The surface that this nanobody covered on its target, a fluoroacetyl-CoA-specific thioesterase-like domain-containing protein from Actinomycetes, was made up mainly of two helices and a stretch of strand. It mixed aromatic and aliphatic side chains with charged ones.

Target sequence: MTAPTTGTDLTALIGTTATVTHTVTAAEAASNWGNGLDVLATPVLLWLGEITAMKVLENDLPEGSMTLGLTHDSAHLAPTPVGETVTLTATLTAVEGSKLQFDVEGRDGQAVVLRGTHGRALVDRARFTARLAARPTS

Starting nanobody: EVQLVESGGGLVQAGGSLRLSCAASGSVPFFYLMGWYRQAPGKQRVVVASIDVFGKTDYSNSVKGRFTISRDNAKNTVYLQMNSLKPEDTAVYYCWLLKMFLTLYWGQGTQVTVSS

A model of the two together, with the target as the first chain:
Amino acid sequence: MTAPTTGTDLTALIGTTATVTHTVTAAEAASNWGNGLDVLATPVLLWLGEITAMKVLENDLPEGSMTLGLTHDSAHLAPTPVGETVTLTATLTAVEGSKLQFDVEGRDGQAVVLRGTHGRALVDRARFTARLAARPTS
Amino acid sequence: EVQLVESGGGLVQAGGSLRLSCAASGSVPFFYLMGWYRQAPGKQRVVVASIDVFGKTDYSNSVKGRFTISRDNAKNTVYLQMNSLKPEDTAVYYCWLLKMFLTLYWGQGTQVTVSS
């Protein structure tokens, strides 16, 4: 029996890396967040980083679990125009109980565009969604 | 904002099948998880099934083997194929979507009634 609350020892996966390649769409442009620029919006880049971190453990999470984003400590270092491609890389660097830490880096064809760390929590998927369903708040 | 519209509910005899659809519109690309809840009269909403951004599914024990959740990414639509329906499956079925920042959206619901 192993943490994190299941039979899977995620500490053995420290160092595991995943990559996501993504072509920037018009719907993802910063102009849709009110700044008038046809470059990839910071919130979308952060979301891509989260998806990439989720992918690191996609096939290794205990049955019935998922991860949720907790923290971001990173910088959006350069713009990427709509139509160009970013590549996100995430590496699991630490496991402490249910908390998971990742290094995240994004690049386009010109530069490093995202660099930093990202924290996630391992949770029981059914229990988490059931608690949300039971809470009638907006 | 995300809007969710369910369809496909109705009246069906026990042992029958229904396919529910949930079309998502708005700021959908930033989701983590979509799924279905149901609420029977006088009872709390309970989880039925979910599917994550990678297509990994999860089911409650009461529907495992009978229901199948799937997603069409191009249409931003999630489906619930419900086979071998039982009177106990009678409920309003709600589609839901979990977005960044733990924001939960749900639809208006669609009624499923299974007669014995």

Residues are numbered sequentially along each chain, not by an antibody scheme. In the starting design, the binder's CDR1 and CDR2 loops lay against the target helix bearing W47, E50, I51 and M54. CDR2 also reached the target's R125, in a second helix, whose F128, T129, L132 and A133 met the binder's framework and CDR3.

All structures and effects on binding described here were predicted by computer, and none was measured. Each trial was compared with the reference, meaning the best design up to that point, which at first was the starting nanobody.

## Trial 1: D52→R

The CDR2 edit D52→R was computed to be strongly unfavorable. The binder's aspartate had formed a salt bridge with the target's R125, whereas the arginine variant had no reliably predicted binding position. Placing a long, positive side chain near another arginine probably turned attraction into repulsion.

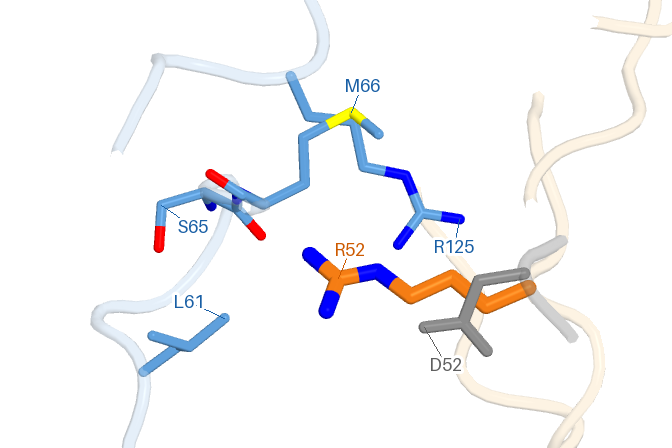
D52→R laid onto the reference pose, with the old side chain in gray, the new one in orange and the target's L61, S65, M66 and R125 in blue. Throughout, dashed lines are the polar contacts of just the one model drawn; the text follows the consensus of the predictions, so the two can differ.

## Trial 2: S50→A

S50→A, also in CDR2, was computed to be unfavorable. The serine had hydrogen-bonded to the target's R125 through both side chain and backbone. Alanine lacks the hydroxyl, and with it the complex could not be modelled with confidence, which suggests that this small polar group helped hold the arginine in place.

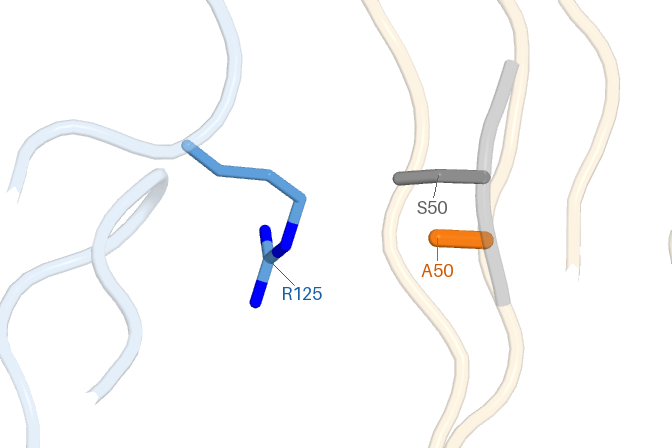
S50→A beside the target's R125.

## Trial 3: L33→T

In CDR1, L33→T gave a large, unfavorable change in predicted binding. The leucine had rested against M66, on a strand of the target. Threonine is shorter and partly polar, so it may have covered the methionine poorly, although no dependable pose emerged to show this.

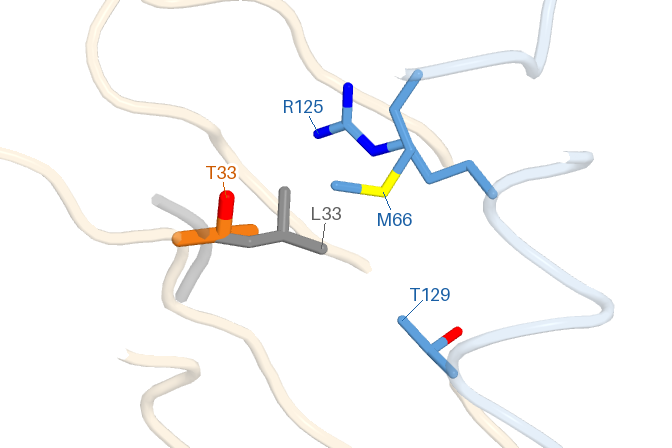
L33→T superposed on the reference pose, near the target's M66, R125 and T129.

## Trial 4: L33→P

L33→P was computed to be highly unfavorable as well, and the binder's placement was again uncertain. Proline is nonpolar, but its ring cannot reach as far as leucine did toward the target's M66. It also restricts the backbone and removes an amide hydrogen, either of which could have disturbed the end of CDR1.

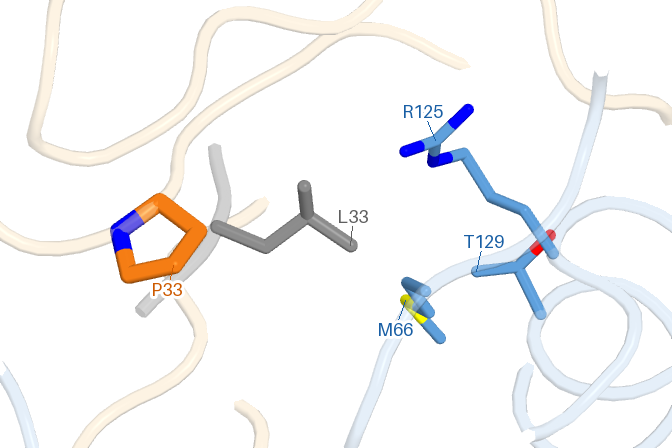
L33→P with the target's M66, R125 and T129.

## Trial 5: W96→Q

The computed effect of W96→Q, at the base of CDR3, was unfavorable. The tryptophan had lain against the target's T129, and the glutamine variant did not settle into a clear pose. A flexible amide was probably a poor substitute for a broad ring that could both cover the target and support neighboring binder residues.

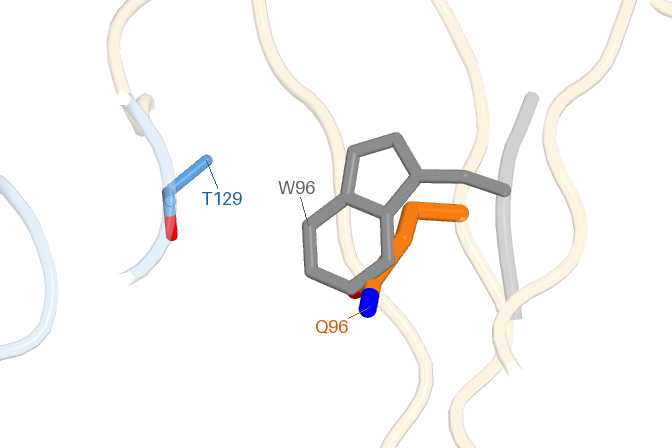
W96→Q next to the target's T129.

## Trial 6: L102→I

L102→I, further along CDR3, was computed to be very unfavorable. The leucine had only grazed the target's L68 and F128, yet its isomer left the complex without a trustworthy model. Such light contacts do not explain so large an effect. Isoleucine branches closer to the backbone and may have altered the loop's shape.

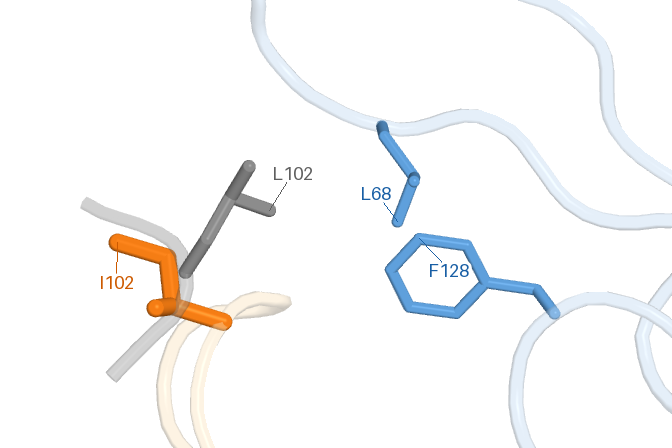
L102→I alongside the target's L68 and F128.

## Trial 7: L33→Y

For L33→Y, the prediction was strongly unfavorable. Tyrosine put a large, rigid ring where leucine had met the target's M66, and no convincing pose was found. With smaller and larger replacements both faring badly, the likeliest reading was that this site needed something close to leucine's size and shape. The starting design remained the reference.

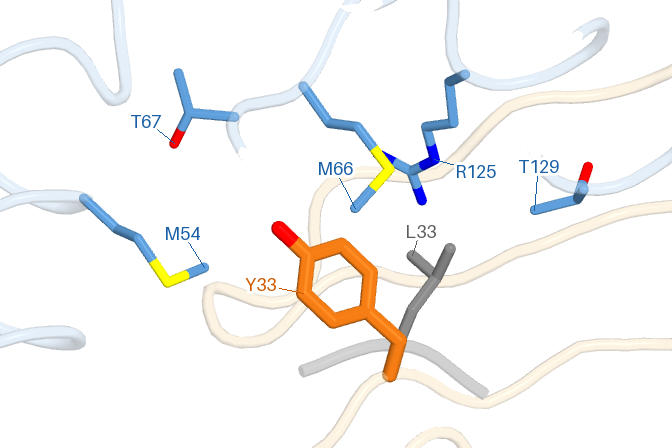
L33→Y overlaid on the reference pose, among the target's M54, M66, T67, R125 and T129.

## Trial 8: L104→F

The CDR3 edit L104→F was computed to be essentially neutral. Phenylalanine leaned on the target's L132 just as leucine had, and found no new partner. The site apparently accepted either hydrophobic shape without rewarding extra bulk, and the edit was not kept.

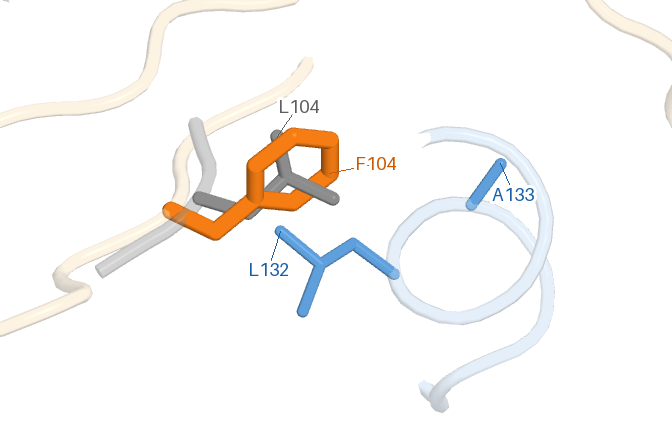
L104→F near the target's L132 and A133.

## Trial 9: V53→Y

V53→Y, in CDR2, had a sharply unfavorable computed effect. Valine had made a compact hydrophobic contact with the target's I51. With tyrosine, the docking of the binder became unreliable, plausibly because the ring was too large to fit between the loop and the helix.

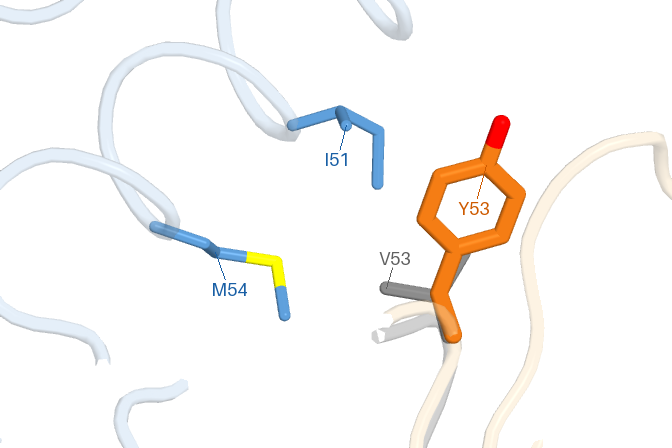
V53→Y facing the target's I51 and M54.

## Trial 10: F54→N

Predicted binding was about the same after the CDR2 edit F54→N. The phenylalanine had spread over the target's I51, M54, K55 and E58. Asparagine still touched K55 and formed a hydrogen bond to the I51 backbone.

Other contacts shifted too. The binder's D52 lost its salt bridge with the target's R125, met M54 and came close to the like-charged E58. The binder's V47 left the target's T129 and A130, while its K64 gained a salt bridge with the target's E63. Gains and losses seemingly cancelled, so the aromatic ring appeared dispensable, but the reference was unchanged.

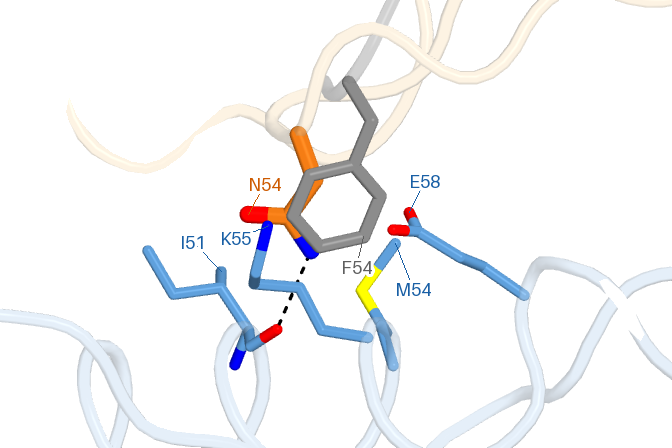
F54→N with the target's I51, M54, K55 and E58.

## Trial 11: F30→L

The CDR1 edit F30→L was computed to be favorable. Phenylalanine had contacted the target's W33, V44 and W47. Leucine gave up W33 but retained the other two, and its backbone formed a hydrogen bond to W47. The smaller side chain may have let the loop sit more comfortably against the helix. This variant became the reference.

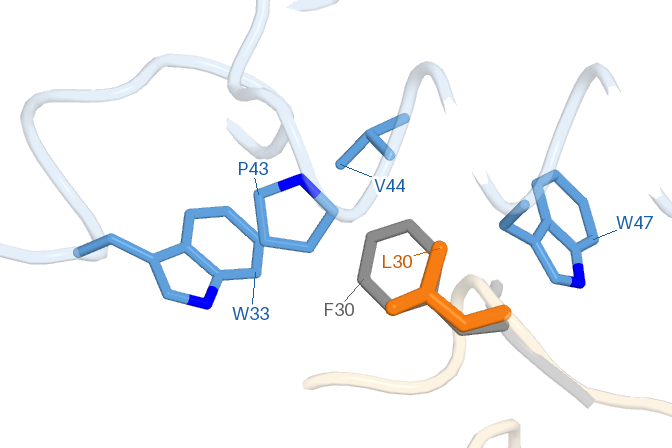
F30→L amid the target's W33, P43, V44 and W47.

## Trial 12: P29→R

P29→R, its neighbor in CDR1, made no appreciable computed difference. Proline had had no lasting contact with the target, whereas arginine lay against the target's E28 and formed a salt bridge with it. Meanwhile the binder's L30 lost its backbone hydrogen bond to the target's W47. Exposed salt bridges often contribute little because water competes for both charges, and any gain here may have been offset. Proline was retained.

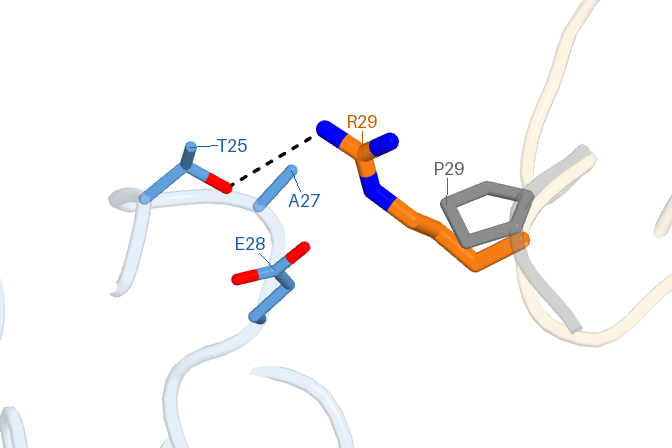
P29→R near the target's T25, A27 and E28.

## Trial 13: K56→Y

In CDR2, K56→Y was computed to be heavily unfavorable. The lysine's backbone had hydrogen-bonded to the target's R125, and the variant could not be placed with any certainty. Tyrosine has the same backbone groups, so that contact alone does not account for the result. The ring may have crowded the loop, or the lysine's charge may have mattered.

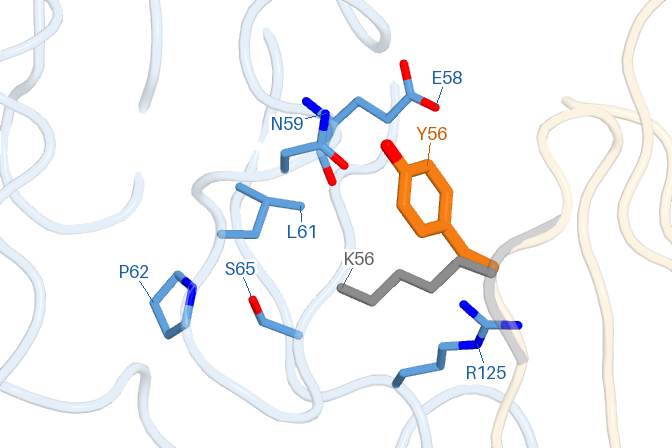
K56→Y set onto the reference pose, with the target's E58, N59, L61, P62, S65 and R125.

## Trial 14: L98→M

A large unfavorable effect was computed for L98→M in CDR3. In the reference, this leucine nestled against the target's F128 and L132, but the methionine variant yielded no credible pose. Both residues are hydrophobic and similar in volume, so the patch probably suited leucine's branched shape better than a longer, more flexible chain.

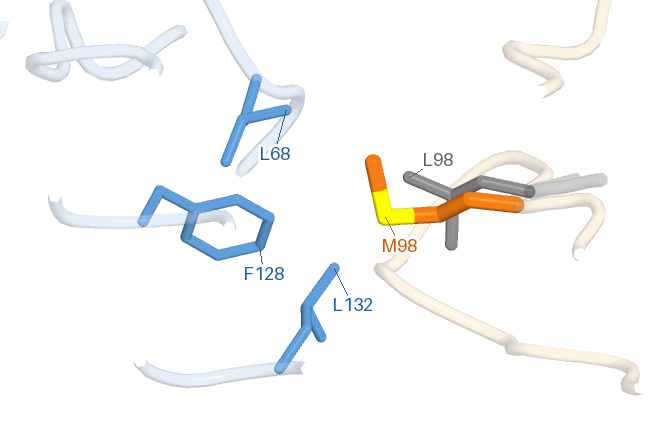
L98→M beside the target's L68, F128 and L132.

## Trial 15: F54→L

F54→L was computed to be strongly favorable. Leucine kept the phenylalanine's contacts with the target's M54, K55 and E58 but let go of I51. The binder's V53 now reached the target's M54, and its framework residue R45 hydrogen-bonded to the target's T137. The binder's L30 lost its backbone bond to the target's W47, and its Y32 no longer touched I51.

Asparagine had merely matched phenylalanine here, albeit in an earlier reference. Leucine may have done better by shedding bulk while staying hydrophobic, allowing the interface to resettle. The new reference carried F30→L/F54→L.

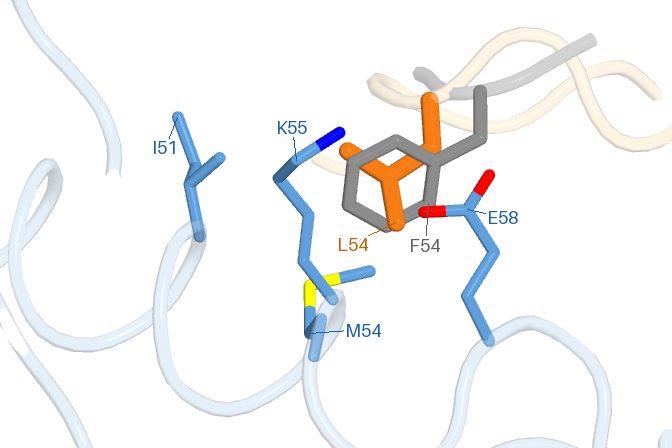
F54→L against the target's I51, M54, K55 and E58.

## Trial 16: Y32→E

The computed outcome of Y32→E, in CDR1, was favorable. Tyrosine had lain against the target's W47 and E50 and hydrogen-bonded to E50. Glutamate instead formed a salt bridge with the target's R120 and a hydrogen bond to the backbone of G69. The binder's V28 also gained contact with the target's A27 and E28, and its V53 with W47.

The new carboxylate sat near the target's E50, ordinarily a repulsive arrangement, but its new partners and the added packing apparently outweighed that cost. The edit joined the reference.

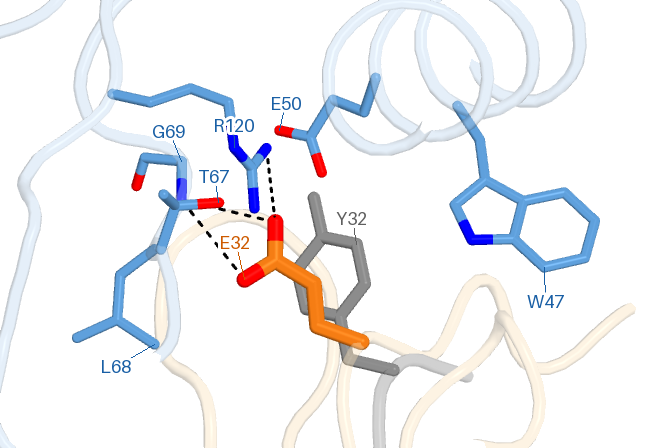
Y32→E among the target's W47, E50, T67, L68, G69 and R120.

## Trial 17: M100→W

M100→W, in CDR3, was computed to be strongly unfavorable. Methionine had fitted against the target's L46, W47 and E50. Tryptophan kept these contacts, added P43 and H72, and hydrogen-bonded to E50, while the binder's L33 gained the target's F128.

However, the binder's L30 parted from the target's V44, its E32 lost the bond to the G69 backbone, and its F101 left H72. The large ring probably won its own contacts by displacing its neighbors, and it was not carried forward.

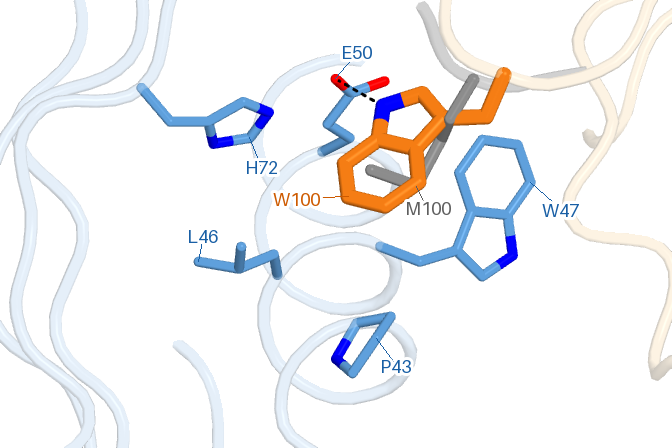
M100→W with the target's P43, L46, W47, E50 and H72.

## The resulting design

The best design overall carried F30→L/Y32→E/F54→L. Its predicted binding was far more favorable than that of the starting nanobody, and its interface was modelled with confidence.

Final nanobody: EVQLVESGGGLVQAGGSLRLSCAASGSVPLFELMGWYRQAPGKQRVVVASIDVLGKTDYSNSVKGRFTISRDNAKNTVYLQMNSLKPEDTAVYYCWLLKMFLTLYWGQGTQVTVSS

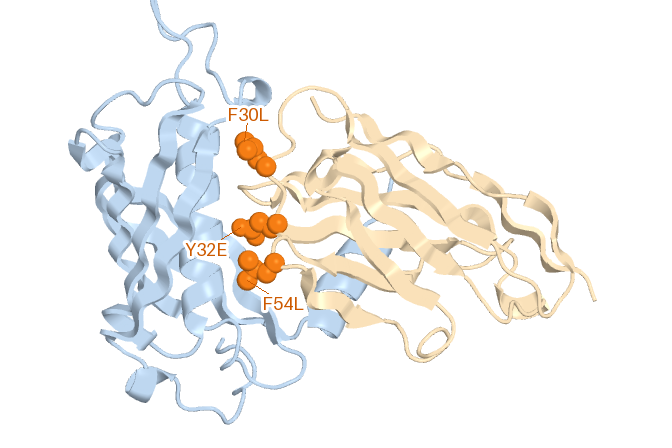
The whole final complex, with the target in pale blue, the binder in pale orange and the side chains changed by F30→L/Y32→E/F54→L as orange spheres.

## What the target favored

The predictions favored medium-sized aliphatic side chains on the target's hydrophobic patches. Along the first helix, these were the binder's L30 against P43, V44 and W47, its V53 against W47, I51 and M54, its L54 against M54, K55 and E58, and its M100 against L46, W47 and E50. Elsewhere, leucine was preferred to every replacement tried at binder position 33 (on the target's M66), 98 (on F128) and 102 (on L68). Position 104, on the target's L132, accepted leucine or phenylalanine.

Polar groups were favored where they complemented the target's arginines. Glutamate at binder position 32 paired with R120, while the binder's S50 and the backbone of its K56 held R125. The binder's D52 and W96 were also preferred to the replacements tried, although neither made a steady contact in the final model.

The predictions argued against a positive charge at binder position 52, removal of the hydroxyl at 50, and large rings at 33, 53, 56 or 100. Even conservative swaps at 98 and 102 were costly. Added contacts were no guarantee of better computed binding, and the favored side chains appeared to be those that fitted their own sites while leaving room for their neighbors.